# Editing a nanobody against an Acinetobacter surface adhesin

The target is a surface-adhesin E family protein from Acinetobacter, possibly just one domain of it. The binding site spans a face of strands, the neighboring loops and the start of a helix.

Target sequence: MKNIILAGFLLGVIPASSHASDWMHVFDSDTDKYYIDLDSIKTVNGYNKDLIQVWYKMEVYNDIIKDGMGVGDKALVLYNIDCRKETMGVSQAIRYKGVNPLGNSLNVKVPDMRAVIPDTIGAETLDRACTIYKIQNE

Starting nanobody: EVQLVESGGGLVQPGGSLRLSCAASDYRVFFDAMGWYRQAPGKGREFVAAIIFVYWEFYADSVKGRFTISRDNSKNTVYLQMNSLRAEDTAVYYCAAGDGFFRGPTYWGQGTQVTVSS

A model of the two together, with the target as the first chain:
């Protein structure tokens, strides 16, 4: 038991991997729960401090889209977001069925940046990321 | 406001082809998904095909192998190539767009009539 406590220290330390462990739930749509990776938010390049990248995770809880994803499946999306222009685009996306990748991953070298529509999922996605980025760098 | 504008519907004989087009009136607006639904007389609106993040294509079982959804380089424009048309494909075809991953459509076009008849 005392040795298990030390193993518990090691297990606690092991799960503290920052690249995979700090998903924050930010909102829900009619189909998915949205999580942001707090540790992934960074600038895309050194020229534009308003242009950031961030990983989102979407977990399906209501399957109405007919895209081969069901309840409990997920997608990881790497968004490029311009917080000044309020535009966003997708640079990477991966879908999972359970733990297995579903189909080919999306990888776009130069994402097509487009304006978000007010009061939409896209606007919420941008706002949460830009707000958190500002807080992290203030 | 932002509108989806369909074109390309019409009358065609069984076995024929049509190409539908749909453009957002503001091509600078972010849409995660664009797609097509249809509604036959006396029936509910049903899913036909969608493109998510401009790359992932999905089809209803009833149209797989006959219909092809595609994207336009100019953005926010989606096409539906309909081949080997059948009488059962007769419907009003609606363009649809959504702004959230895995979310159902938020925006709808006015519809374009497709009639497959001898």
């Amino acid at each position: 038991m005392k040795n298990i406590i030390l193993a518990g220290f090691l297990l606690g330390v092991i799960p503290a991997s920052s690249h995979a462990s700090d998903w924050m739930h930010v909102f829900d749509s009619d189909t998915d729960k949205y999580y942001i990776d707090l540790d992934s938010i960074k600038t895309v390049n050194g020229y534009n401090k308003d242009l950031i990248q961030v990983w989102y995770k979407m977990e399906v809880y209501n399957d109405i889209i007919k895209d081969g994803m069901g309840v409990g499946d997920k997608a990881l999306v790497l968004y490029n977001i311009d917080c000044r222009k309020e535009t966003m685009g997708v640079s990477q996306a991966i879908r999972y069925k359970g733990v297995n990748p579903l189909g080919n991953s999306l990888n776009v070298k130069v994402p097509d940046m487009r304006a978000v529509i007010p009061d939409t999922i896209g606007a919420e996605t941008l706002d949460r990321a830009c707000t958190i980025y500002k807080i992290q760098n203030e | 406001e932002v509108q989806l504008v369909e074109s390309g519907g019409g009358l065609v004989q069984p076995g024929g082809s049509l190409r539908l087009s749909c453009a957002a009136s503001d091509y600078r607006v972010f849409f995660d998904a664009m797609g097509w639904y249809r509604q036959a007389p006396g029936k509910g609106r049903e899913f036909v095909a969608a493109i998510i993040f401009v790359y992932w294509e999905f089809y209803a079982d009833s149209v797989k192998g006959r219909f092809t959804i595609s994207r336009d380089n100019s953005k926010n424009t989606v096409y539906l190539q309909m081949n080997s048309l059948r009488a059962e494909d007769t419907a009003v075809y609606y363009c649809a767009a959504g702004d959230g991953f895995f979310r159902g459509p938020t925006y709808w076009g006015q519809g374009t009539q497709v009639t497959v008849s001898s």

The structures and binding effects described here, however plausible, are computed predictions, not measurements. Numbering runs sequentially along each chain and follows no antibody scheme. Every edit is in the binder, and each variant is compared with the template, the best design so far.

## Arginine 28 to asparagine, tyrosine 55 to valine

Q: Should I expect these edits to leave binding intact, or change it?

A: Change it, for the better, by prediction; this becomes the template. In CDR1, Asn28 keeps the backbone hydrogen bond to target Ala115, which needs no particular side chain. In CDR2, the smaller Val55 still packs against target Leu106 but trades Val108 for Ser105. Binder Phe30 and Trp56 gain contacts, so the loops may settle more closely.

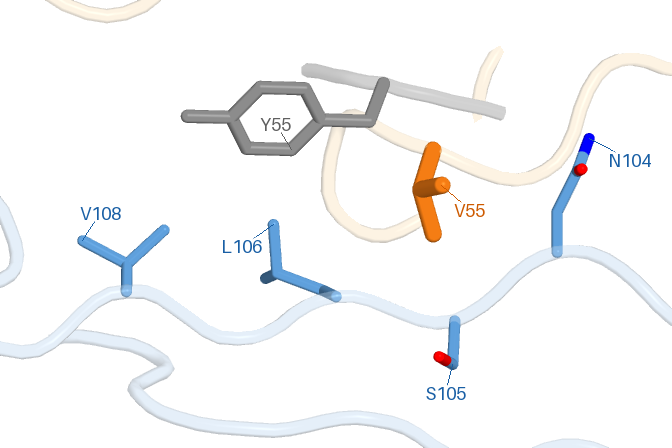
Tyrosine 55 to valine near target Ser105, Leu106 and Val108, with the old side chain gray, the new one orange and target residues blue. These views use one predicted model apiece and draw its polar contacts as dashes; the discussion ignores those that don't recur across predictions.

## Tryptophan 56 to tyrosine, arginine 103 to leucine

Q: Does this pair make the binder bind the target better?

A: No, predicted binding is far worse, and the template stays. Trp56 in CDR2 lies against target Ala75, Ala93, Ile94 and Arg95, while Arg103 in CDR3 touches target Ile121. The variant has no reliable bound position. Tyrosine may cover too little of that broad patch, but either edit could be responsible.

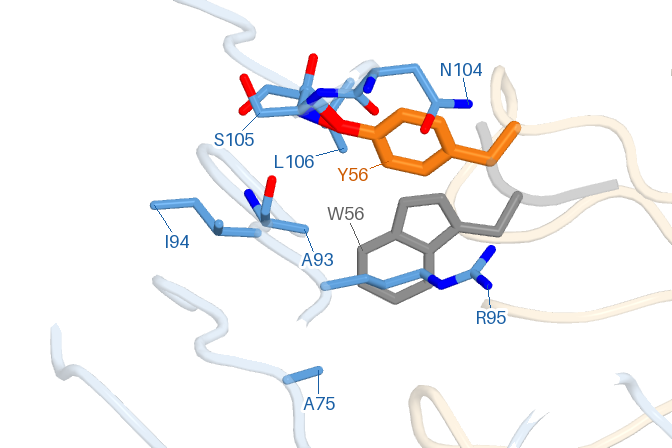
Tryptophan 56 to tyrosine near target Ala75, Ala93, Ile94 and Arg95.

## Tyrosine 59 to arginine, aspartate 99 to isoleucine, arginine 103 to threonine

Q: If I introduce these edits, does binding go down?

A: Yes, it is predicted to drop sharply, so none is kept. In the template, Tyr59 grazes target Asp67, Arg103 touches target Ile121, and Asp99 in CDR3 hydrogen-bonds to target Thr120 and the backbone of Ile121 and Gly122. Isoleucine's side chain cannot form such bonds, one possible reason the variant cannot be placed with confidence.

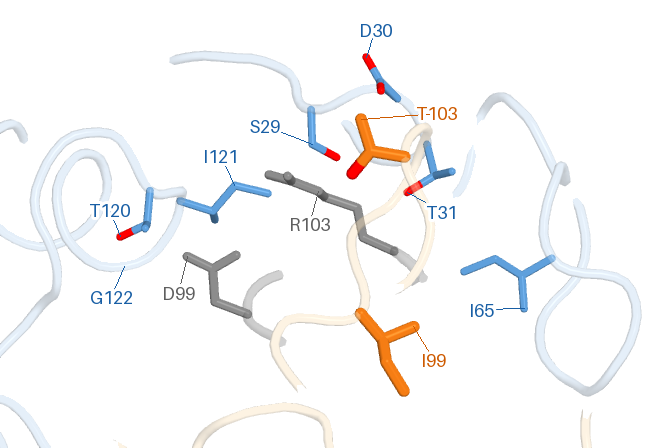
Aspartate 99 to isoleucine and arginine 103 to threonine, overlaid on the template's pose near target Thr120, Ile121 and Gly122.

## Tyrosine 27 to phenylalanine, phenylalanine 53 to alanine, phenylalanine 58 to tyrosine

Q: Do these edits help or hurt?

A: They hurt badly in the prediction and are discarded. Tyr27 bonds through its backbone to target Arg114, Phe53 covers target Val77, Val90 and Ala93, and Phe58 rests on target Met69 and Arg95. No dependable complex emerges. Stripping the ring from position 53 plausibly leaves a hydrophobic patch uncovered, though that edit is not tested alone.

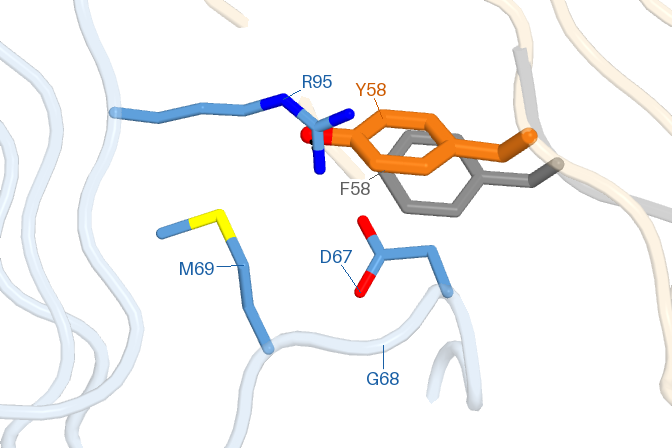
Phenylalanine 58 to tyrosine near target Asp67, Met69 and Arg95.

## Valine 29 to tyrosine, aspartate 99 to leucine

Q: What do these edits do to the interaction with the target?

A: They are predicted to loosen it, and the template stands. Tyr29 packs against target Ile117 just as valine does. Leu99, however, loses aspartate's hydrogen bonds and makes no lasting contact. The exposed backbone at the start of the target helix probably prefers a polar partner.

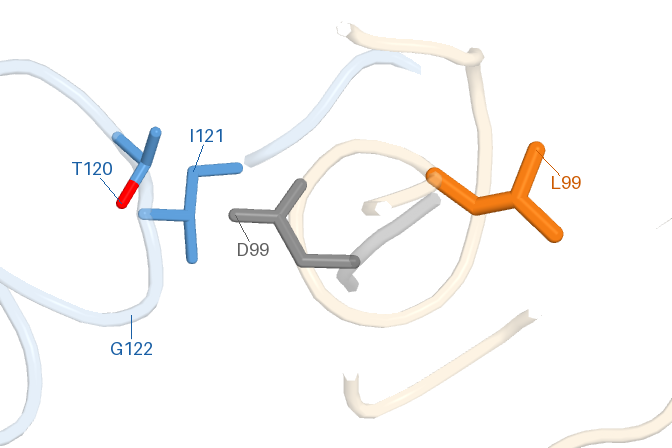
Aspartate 99 to leucine near target Thr120, Ile121 and Gly122.

## Aspartate 99 to serine, glycine 104 to threonine

Q: Should I expect this pair to preserve binding, or change it?

A: Expect a change for the better, giving a new template. Ser99 retains only a backbone hydrogen bond to target Gly122, and Thr104, like the glycine, hardly reaches the target. Elsewhere, binder Phe101 gains target Tyr34, and framework Asn76 hydrogen-bonds to target Arg114. A small polar residue at 99 may let CDR3 settle differently, with no need for a charge.

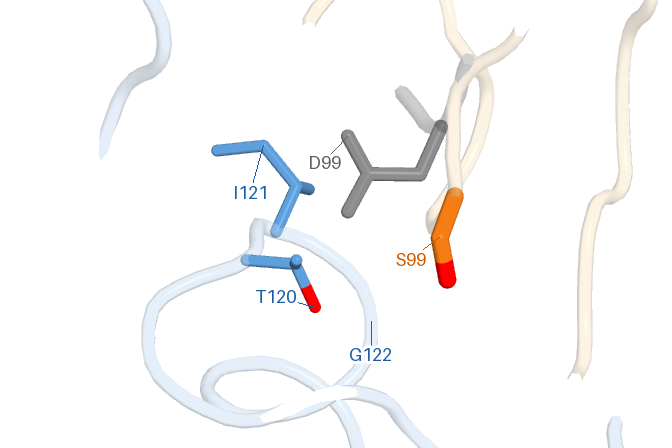
Aspartate 99 to serine near target Thr120, Ile121 and Gly122.

## Aspartate 32 to arginine, serine 99 to histidine

Q: Does the binder bind better with these edits?

A: No, modelled binding is much worse, and both are dropped. Binder Asp32 in CDR1 only brushes target Tyr79, while Ser99 bonds to target Gly122. The variant's placement is uncertain. Both replacements are larger and one reverses a charge, so crowding or altered electrostatics could be the cause.

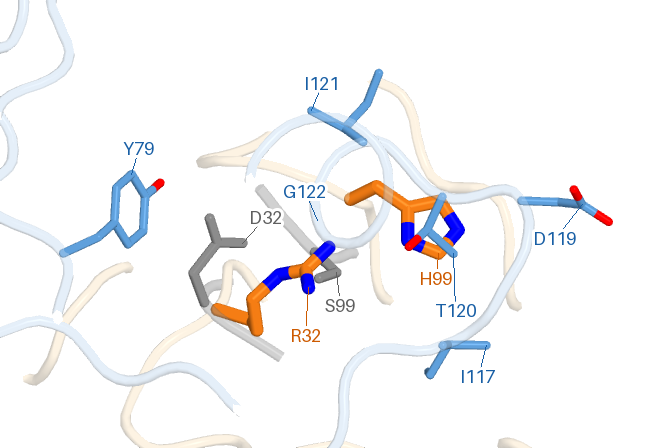
Aspartate 32 to arginine and serine 99 to histidine, overlaid on the template's pose near target Tyr79 and Gly122.

## Valine 54 to phenylalanine, glycine 100 to tyrosine

Q: If I add these two rings, does binding go down?

A: Yes, predicted binding drops, so the template stays. Phe54 loses valine's faint touch on target Leu106. Gly100 bonds through its backbone to target Tyr34, whereas Tyr100 packs among target Tyr34, Met58, Tyr79 and the helix. Binder Ser99 loses its bond to target Gly122, suggesting that the added bulk displaces the loop.

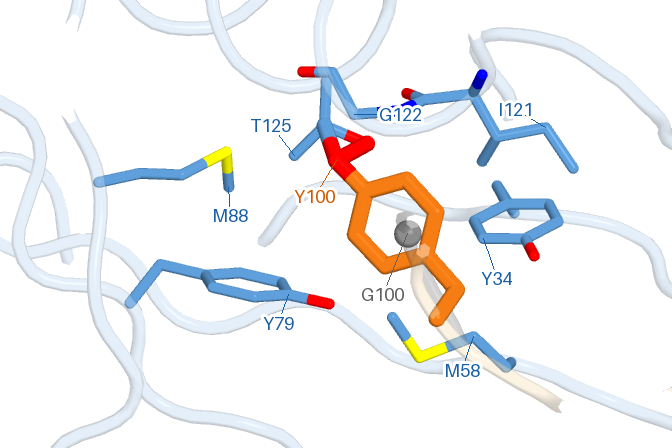
Glycine 100 to tyrosine near target Tyr34, Met58, Tyr79 and Ile121.

## Phenylalanine 58 to tyrosine, phenylalanine 101 to leucine

Q: Does this pair help or hurt?

A: It is predicted to help and is carried forward. Tyr58 stays against target Met69 and hydrogen-bonds to target Arg95, something phenylalanine's ring cannot offer. Leu101 keeps target Asp32, Met58 and Met69 but gives up Tyr34 and Ala75. Binder Asp32 gains a hydrogen bond to target Tyr79. Tyr58's earlier poor showing may therefore reflect its companion edits.

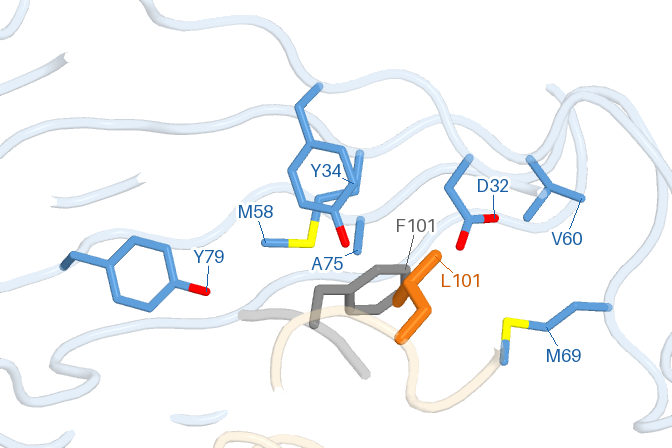
Phenylalanine 101 to leucine near target Asp32, Tyr34, Met58 and Met69.

## Isoleucine 52 to glutamate, threonine 106 to aspartate

Q: What do these two acids do to the interaction?

A: They loosen it, by prediction, and the template is unchanged. Both original residues make only glancing contact. Glu52 in CDR2 forms a salt bridge with target Arg95, and Asp106 in CDR3 packs against target Thr120. Binder Leu101 and Arg103 lose target Met69, and binder Val55 loses a backbone bond to target Asn104. Those losses may outweigh the new charge pair.

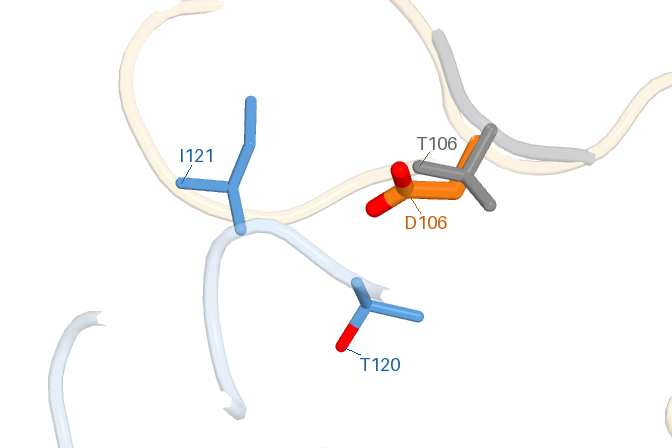
Threonine 106 to aspartate near target Thr120 and Ile121.

## Aspartate 32 to phenylalanine, tyrosine 107 to tryptophan

Q: Should I expect these edits to leave binding intact, or change it?

A: Change it, much for the worse, in the model; neither is kept. Phe32 packs against target Tyr79 and Met88 but sacrifices the hydrogen bond to Tyr79. Trp107 adds target Thr120 to its contact with Ile117. Binder Phe30 loses target Tyr79 and Gly89, so the new ring at 32 may compete with it for room.

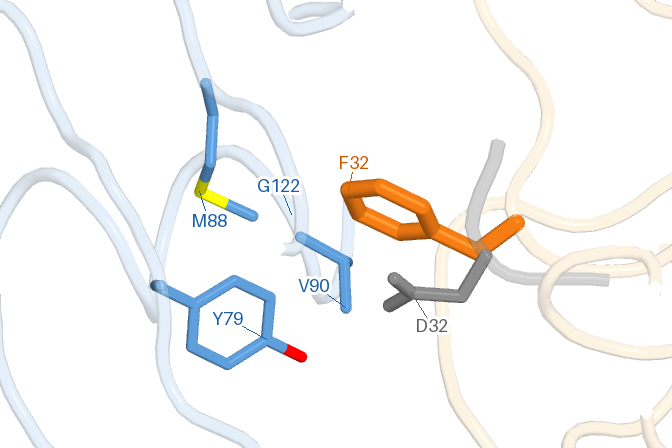
Aspartate 32 to phenylalanine near target Tyr79 and Met88.

## Phenylalanine 31 to isoleucine, isoleucine 52 to glutamate, threonine 106 to aspartate

Q: Does this combination make the binder bind better?

A: Yes, predicted binding goes up, and it becomes the template. Ile31 gives up phenylalanine's contact with target Ile117, and Glu52 has no steady partner. Asp106 hydrogen-bonds to the backbone of target Ile121, and binder Ser99 to target Thr120. The same acids do worse without Ile31, so that edit makes the difference in this setting, perhaps by letting CDR3 approach the helix.

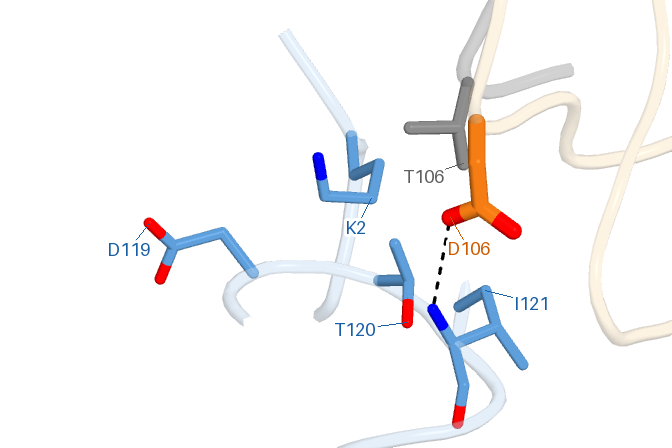
Threonine 106 to aspartate near target Lys2, Thr120 and Ile121.

## Phenylalanine 30 to proline, arginine 103 to lysine

Q: If I introduce this pair, does binding go down?

A: Yes, it falls steeply in the prediction, and the template stays. Phe30 nestles among target Tyr79, Met88, Val90 and Arg114 and bonds to the backbone of Ala115. Arg103 forms salt bridges with target Asp32 and Asp67. Proline lacks both the aromatic ring and a backbone NH, while lysine has fewer hydrogen-bond donors than arginine. Either could explain why no convincing complex forms.

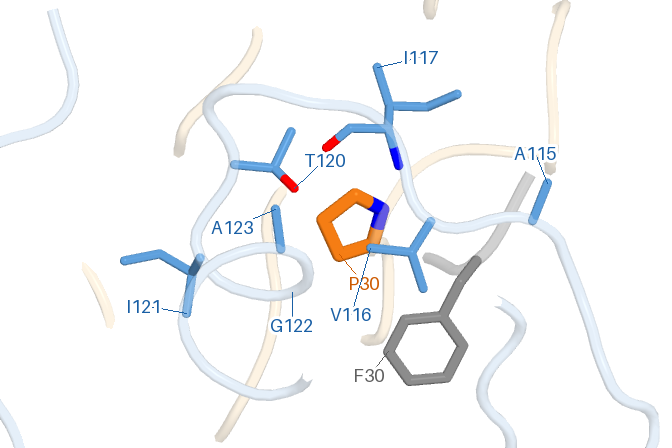
Phenylalanine 30 to proline, overlaid on the template's pose near target Ala115, Val116 and Ile117.

## Alanine 33 to arginine, phenylalanine 102 to glycine

Q: Do these edits help or hurt?

A: They are predicted to help, making this the template. Neither original residue holds a steady contact. Arg33 in CDR1 forms a salt bridge with target Asp67, while Gly102 skims target Tyr34 and Ile121. Arg33 also lies near the like-charged target Arg95, but binder Glu52 now pairs with Arg95 and may offset the repulsion. Removing the ring at 102 could make room for this network.

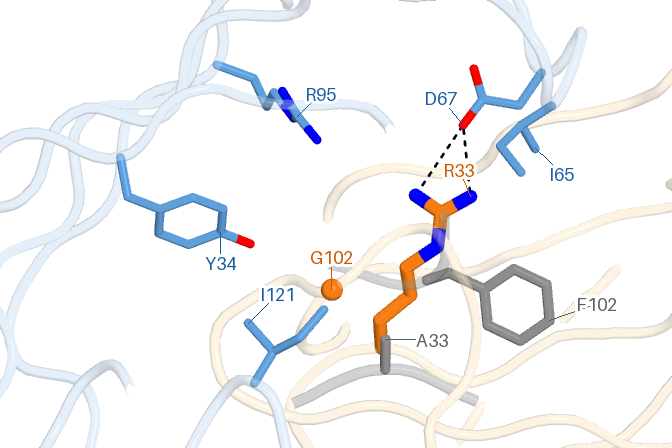
Alanine 33 to arginine and phenylalanine 102 to glycine near target Tyr34, Asp67 and Arg95.

## Valine 54 to glycine, threonine 104 to isoleucine

Q: What do these edits do to the interaction with the target?

A: Nothing notable; the predicted interaction holds, and the template is retained. Position 54 has no steady contact before or after. Ile104 packs against target Thr31 and Ile65, which threonine only grazes, but binder Asp106 loses its bond to target Ile121. Gains and losses may cancel.

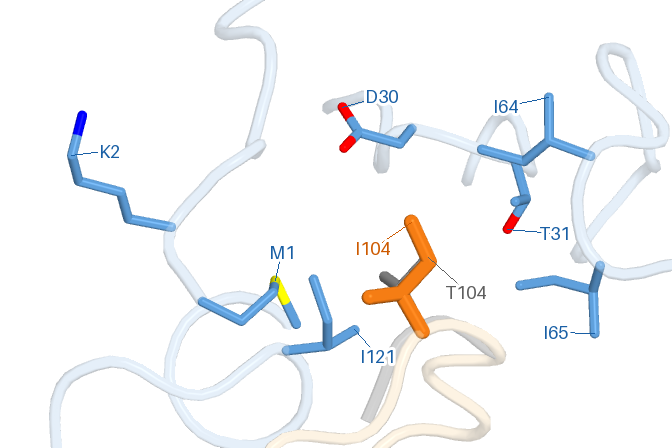
Threonine 104 to isoleucine near target Thr31 and Ile65.

## What the target wants from a binder

The best design overall is the variant that introduces Arg33 and Gly102. Its modelled interface is confident, and its predicted binding is far better than the starting nanobody's.

Final sequence: EVQLVESGGGLVQPGGSLRLSCAASDYNVFIDRMGWYRQAPGKGREFVAAIEFVVWEYYADSVKGRFTISRDNSKNTVYLQMNSLRAEDTAVYYCAAGSGLGRTPDYWGQGTQVTVSS

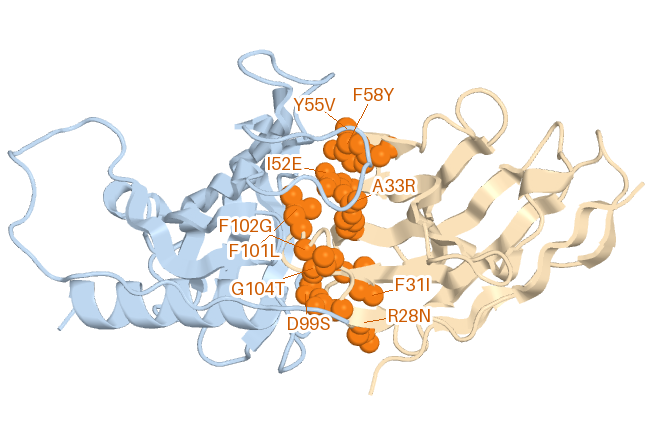
The final complex, with the target pale blue, the binder pale orange and side chains that differ from the start as orange spheres.

Because edits come in groups, most individual preferences are inferred. The predictions favor aromatic anchors on the target's strands: binder Phe30 against Tyr79 and Met88, Phe53 against Val90 and Ala93, and Trp56 against Ala93, Ile94 and Arg95. Binder positions 28 and 30 also need to keep their backbone bonds to target Ala115.

Around these anchors, the predictions favor matched polar partners. Binder Arg33 and Arg103 meet target Asp67, binder Glu52 and Tyr58 meet target Arg95, and binder Asp32 bonds to target Tyr79. At the target helix, they favor small polar side chains such as binder Ser99 and Asp106, with glycine at 100 and 102.

They disfavor variants that shrink the aromatic anchors, replace binder Arg103, or put bulk at binder positions 32, 99 or 100. An added contact appears worthwhile only when the surrounding interface can accommodate it.